The target is 1,4-dihydroxy-2-naphthoyl-CoA hydrolase from Planctomycetia.

Target sequence: MNKPDVFSVQRRVEFCETDAAGIVHFAAFFPWMESAEHALLRSLGISVLPRHRDDTKPLTWPRVSAQCDYLSAARFEDELTVDVSVRNIGRSSVTYRFTFRCGDRMLARGQVVSVCCELADHGKLTKAPIPDSIRDALSRFLDAPESPQDSPDQPSV

Starting binder sequence: MRIFSFFRRRMELLYRLYDVYRRRFPDPRRFRVEIHLIFEDDDFTEFRARATNAGGNSVELRRPLN

This is the structural model for those sequences.
């Protein structure tokens, strides 16, 4: 069994993302997670913005939930590493996991659930199964919490 | 237009959530923020955001999306 790939992006904390004390406002982490998710999809050749010239129905990936655990403060000018992996791939949903680090300091852990939808002409969204090509590409980053190879004798107590 | 203002509007709600949270819990150390977009009948109908401290105390904001 191969270890899952982990996708990483770098970003510098900008002044507009901080409060008067130079501390990153917690709200900034959500656009950061979105940007990192899009970077992963772009690296896999998966379009996040439907652009089709044919009759095909474009796919879009609305986010239905997000969460972030804040563990340590990030400050103006910090260089962050954002690691992206896939926690779960359902029929129409993908759960992404994010970790935010500044060097060895863990700043936050996040999660986003996105749903595969077809975008109709009237802007209506209909859930759709994830195409096999996209499922296969994302599976490279799947880091499921349970594995058949997990140690059977973990001390439960 | 909706796409542009969508992020800005959500950011404003999160800033308001933080202001409410900080007034109730003036020295937060570790906390979680959860966001849910409620999807019903092929449309998003509500935005919910909740901040919870390590002791389990929380604040929540909601906004209809239609």

Nothing was tested at the bench: all structures and effects on binding are model predictions.

The starting binder served as the first template, the best design so far against which a variant was judged. Ile35Val shortened a residue in its first strand that lay against target Phe30 and Ala66. Predicted binding was unchanged. Valine lost the side-chain contact with Ala66 but kept Phe30 and the backbone hydrogen bond to Ala66, while binder Phe6 reached target Arg63. The extra methyl group appeared dispensable.

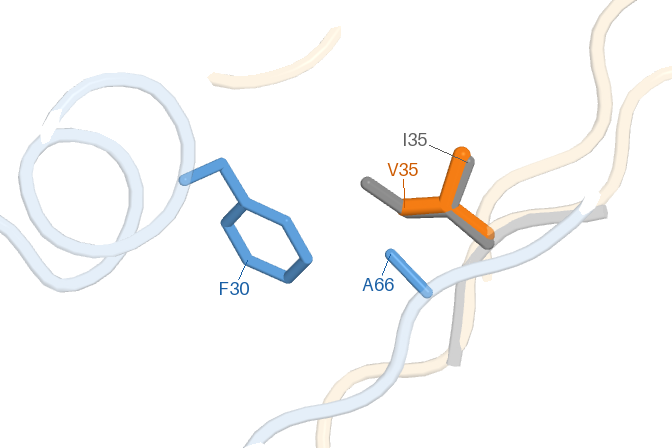
Ile35Val beside target Phe30 and Ala66, with the old side chain gray, the new one orange and target residues blue. Throughout, dashed lines are the polar contacts of just the one model drawn; some don't hold up in repeat predictions, and the text doesn't count them.

Glu34Gln removed the charge from a neighboring binder residue that only grazed target Ala66 and Gln67. The variant ranked level with the template. Glutamine settled against Gln67, but this contact between polar side chains apparently added little.

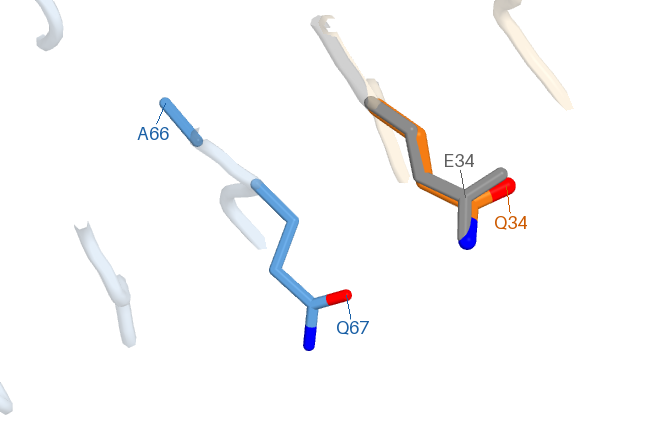
Glu34Gln with target Ala66 and Gln67.

In the binder's first helix, Tyr15Phe took the hydroxyl from a ring resting on target His25 and Ala27. Predicted affinity held steady. Phenylalanine made the same contacts, suggesting that the hydroxyl was not needed.

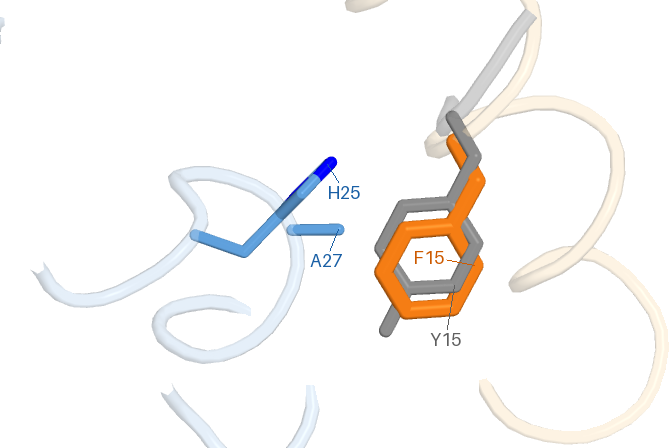
Tyr15Phe with target His25 and Ala27.

Leu17Phe enlarged a side chain on the same helix that just brushed target Phe26. The ranking did not move. The new ring packed against Phe26, so fuller contact here was not enough to improve the prediction.

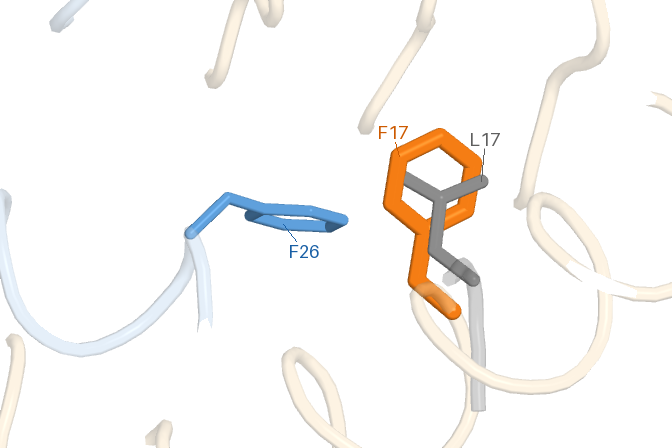
Leu17Phe with target Phe26.

Tyr15Asp exchanged the ring lying on target His25 and Ala27 for a short acid. This variant was expected to bind about as well as the template. Aspartate made no lasting contact with the target, and binder Leu14 lost touch with target Phe30. Although Tyr15 sat in the interface, it seemed to contribute little.

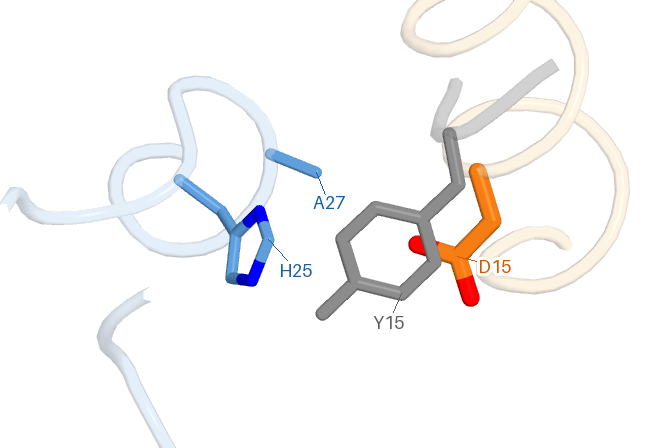
Tyr15Asp with target His25 and Ala27.

One helical turn along, Tyr18Phe altered a ring in contact with target His25 and Phe26. Predicted binding stayed much the same. Phenylalanine retained Phe26 but no longer touched His25, implying that the tyrosine gained little from that histidine.

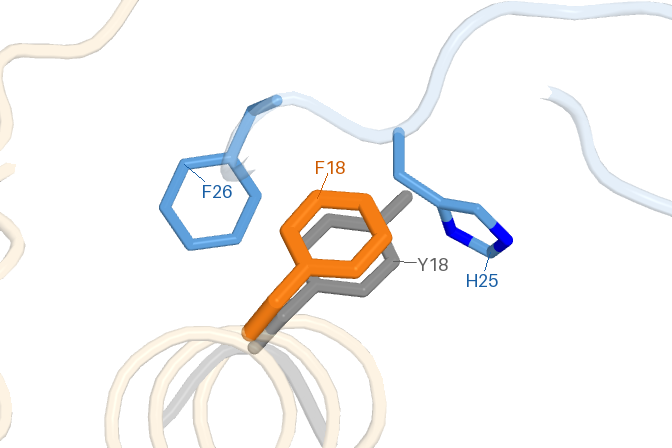
Tyr18Phe with target His25 and Phe26.

Leu37Ile changed the branching of a strand residue that packed against target Val64 and shared a backbone hydrogen bond with it. The variant ranked alongside the template. Both interactions survived, as might be expected of a β-branched residue suited to strands, and binder Ile3 came to touch target Leu125.

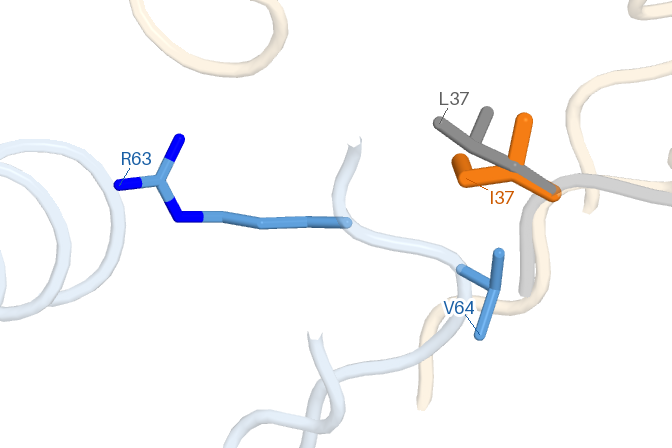
Leu37Ile with target Arg63 and Val64.

Val33Arg placed a long, charged side chain where the binder's strand met target Phe26, Phe30 and Tyr70 and formed a backbone hydrogen bond with Cys68. It was predicted to weaken binding greatly. No reliable bound arrangement emerged, so the new contacts could not be read. Most likely the aromatic cluster had neither room for arginine nor a way to compensate for burying its charge. The template kept Val33.

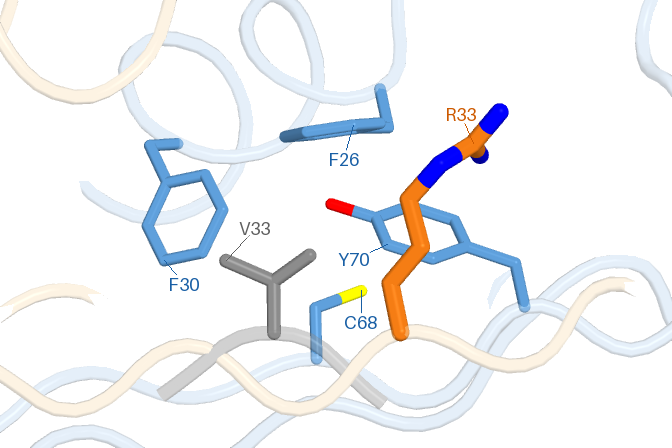
Val33Arg with target Phe26, Phe30, Cys68 and Tyr70.

Ile3Ala+Tyr18Glu combined two substitutions in the binder's first helix. Ile3 had no persistent target contact, while Tyr18 lay against target His25 and Phe26. Predicted affinity increased greatly, and the variant became the template. Ala3 merely grazed target Thr60. Glu18 preserved the packing and added hydrogen bonds to His25 and the backbone of Phe26, while binder Arg22 formed a salt bridge with target Asp19. A carboxylate can accept hydrogen bonds from both histidine and backbone amides, making this polar network a plausible explanation, although neither substitution was tested alone.

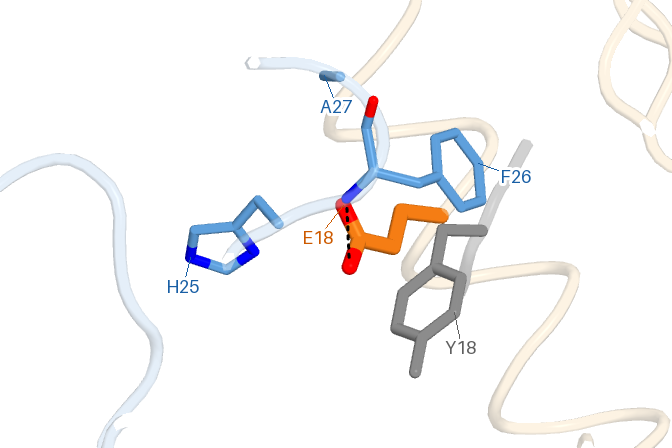
Tyr18Glu with target His25, Phe26 and Ala27.

Tyr15Glu+Asp42Gly replaced the ring on target His25 and Ala27 along with a binder loop residue that lightly touched target Lys124. Predicted binding was unchanged relative to the new template. Glu15 only skimmed Ala27, Gly42 made a backbone hydrogen bond with target Leu125, and binder Phe39 packed on that leucine. Gains and losses may have cancelled, though position 15 had already tolerated an acid.

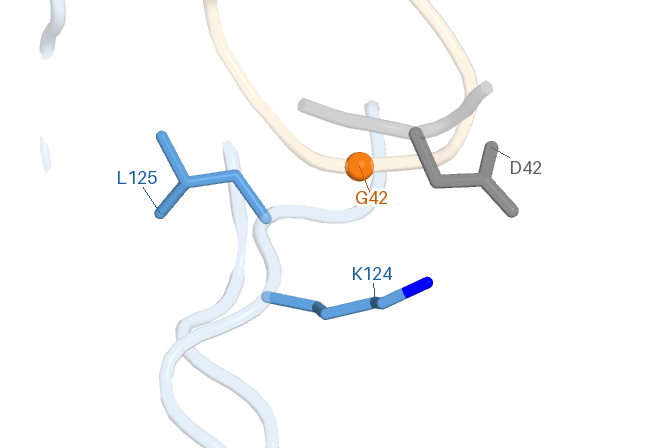
Asp42Gly with target Lys124 and Leu125.

Ile35Val was then tried in this template, where the isoleucine still contacted target Phe30 and Ala66. The variant ranked neither higher nor lower. As before, valine gave up packing on Ala66 but held Phe30 and the backbone hydrogen bond, which seemed to suffice.

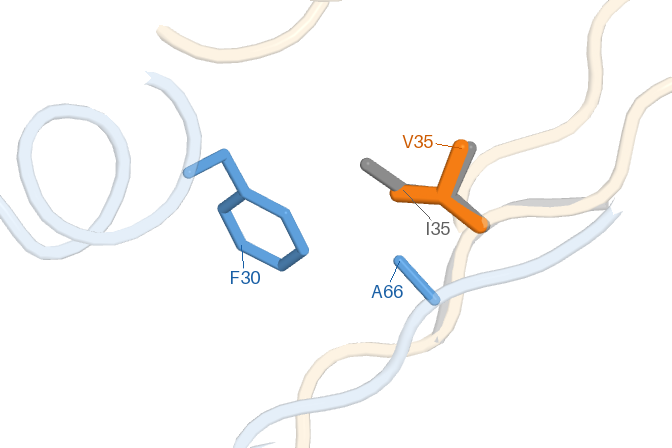
Ile35Val with target Phe30 and Ala66.

Glu18Asp+Arg32Tyr shortened the acid bonded to target His25 and Phe26 and replaced a strand arginine that formed a salt bridge with target Asp69. The pair was expected to give a weaker binder and was not retained. Asp18 reproduced the glutamate's contacts. Tyr32 hydrogen-bonded to target Gln67 and lay along Gln67, Cys68 and Asp69, and binder His36 packed against target Ser65. These gains may not have repaid the lost salt bridge, but poorer geometry or helix stability with aspartate could also have been responsible.

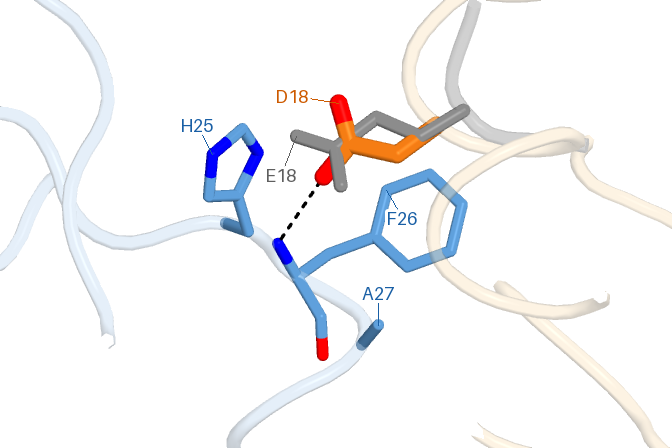
Glu18Asp with target His25, Phe26 and Ala27.

Near the start of the binder's first helix, Phe4Leu replaced a ring that touched target Leu49. Predicted affinity was essentially unaffected. Leucine maintained the contact, which apparently did not require an aromatic side chain.

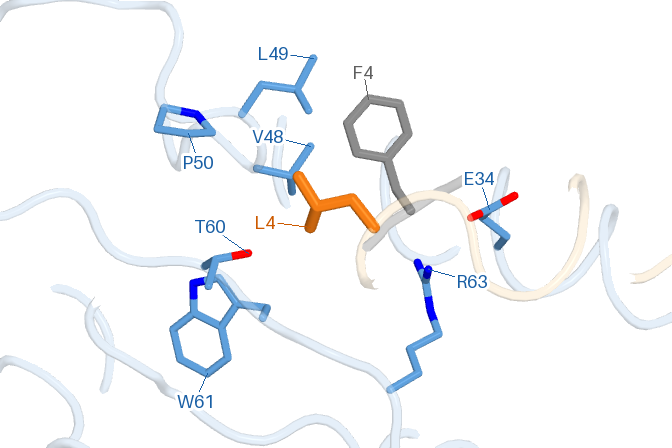
Phe4Leu with target Glu34, Val48, Leu49, Pro50, Thr60, Trp61 and Arg63.

Leu17Lys+Arg22Ser changed two helix residues, a leucine now packed against target Phe26 and the arginine paired with target Asp19. Predicted binding was sharply reduced, and the template stood. Neither new residue held a target contact, and the binder shifted. Its Met11, Leu14 and Tyr15 lost target Pro31, Phe30 and Ala27, respectively, while its Met11, Glu34 and Phe39 picked up target Phe26, Gln67 and Leu125. Losing hydrophobic packing and a salt bridge together probably unseated the helix, though their separate roles were unresolved.

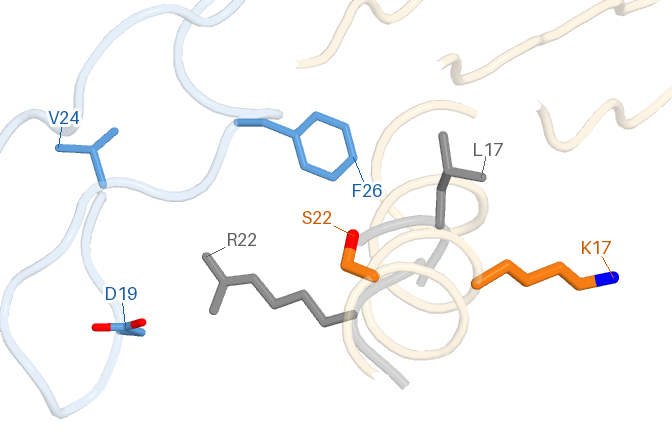
Leu17Lys+Arg22Ser with target Asp19, Val24 and Phe26.

Phe7Met put a flexible side chain in place of a helix ring that contacted target Phe30, Glu34, Arg63 and Ala66. The variant ranked higher and became the template. Methionine kept only the contact with Glu34, but binder Arg10 now hydrogen-bonded to the backbone of target Arg63, despite the proximity of their positive charges, and binder Glu34 met target Gln67. The slimmer residue may have let its neighbors settle more favorably, since its own contacts did not explain the gain.

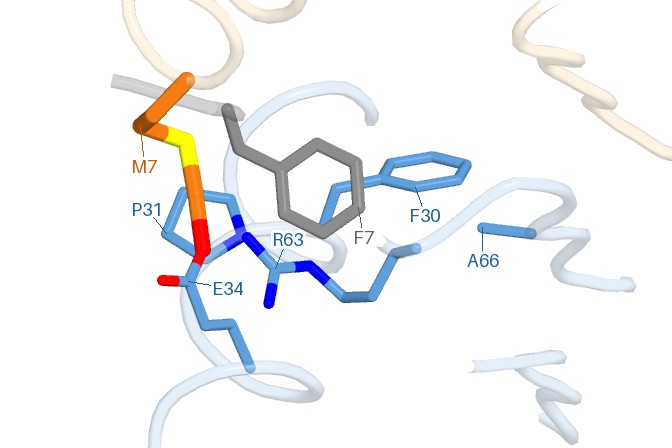
Phe7Met with target Phe30, Pro31, Glu34, Arg63 and Ala66.

In the Met7 template, Ile35Val again trimmed the residue lying on target Phe30 and Ala66. No appreciable change in binding was predicted. This time valine preserved both contacts and the backbone hydrogen bond. Binder Asp42 gained a salt bridge with target Lys124, while binder Arg10 lost its bond to target Arg63, suggesting that this bond was not essential.

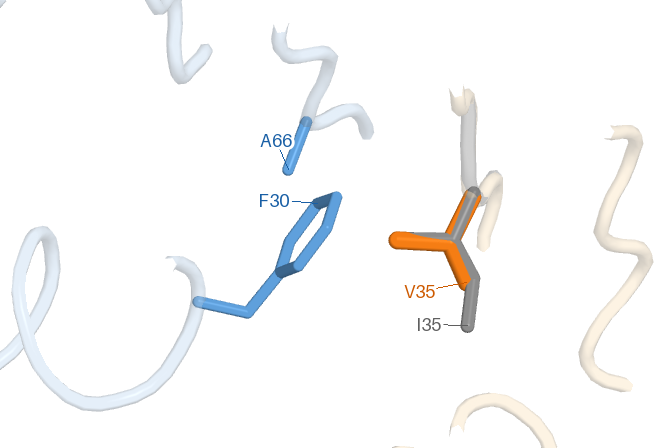
Ile35Val with target Phe30 and Ala66.

Met7Phe+His36Asp restored the ring at the position touching target Glu34 and replaced a strand histidine hydrogen-bonded to target Ser65. The variant ranked about the same as the template, which was kept. Phe7 packed on Glu34 without regaining its wider contacts, Asp36 preserved the bond to Ser65, and binder Arg32 touched target Gln154. Either Asp36 offset the reversal or methionine's advantage depended on context; the contacts did not settle the matter.

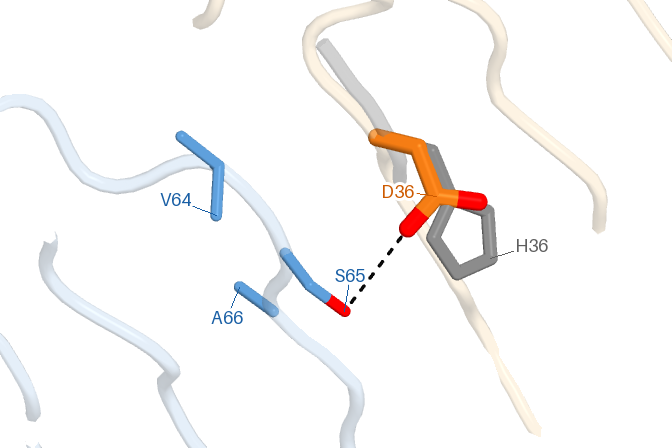
His36Asp with target Val64, Ser65 and Ala66.

The best design overall was Ile3Ala+Phe7Met+Tyr18Glu, which ranked far higher than the starting binder and had a confidently predicted interface.

Final binder sequence: MRAFSFMRRRMELLYRLEDVYRRRFPDPRRFRVEIHLIFEDDDFTEFRARATNAGGNSVELRRPLN

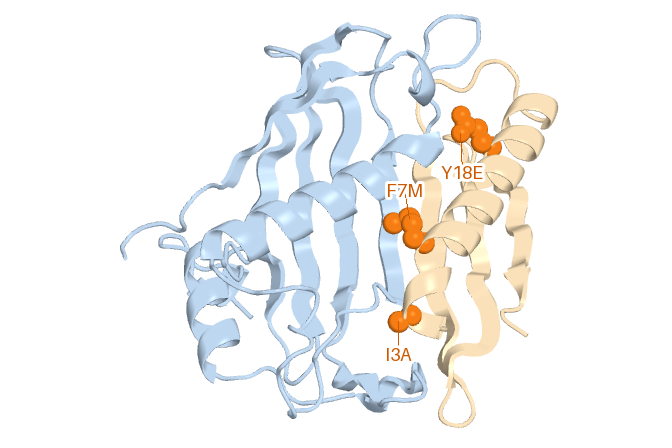
The final complex, with the target pale blue, the binder pale orange and side chains differing from the start as orange spheres.

For this target, the predictions favored a binder strand paired through its backbone with target Val64, Ala66, Cys68 and Tyr70, together with a helix covering target Phe26, Ala27, Phe30 and Pro31. Along the strand, Phe31 and compact, nonpolar Val33 met the target's aromatic cluster, and position 35 accepted isoleucine or valine. The helix supplied hydrophobic contact through Met11, Leu14 and Leu17, with a tentative preference for methionine at position 7.

Around this core, the best-ranked design placed Glu18 against target His25 and the backbone of Phe26 and Ala27, and paired binder Arg22 and Arg32 with target Asp19 and Asp69. Binder positions 4, 15, 34, 36, 37 and 42 tolerated the substitutions tried. The predictions argued against arginine at position 33, against giving up Leu17 and Arg22 together, and against combining Asp18 with Tyr32. Extra contacts alone did not reliably improve predicted binding.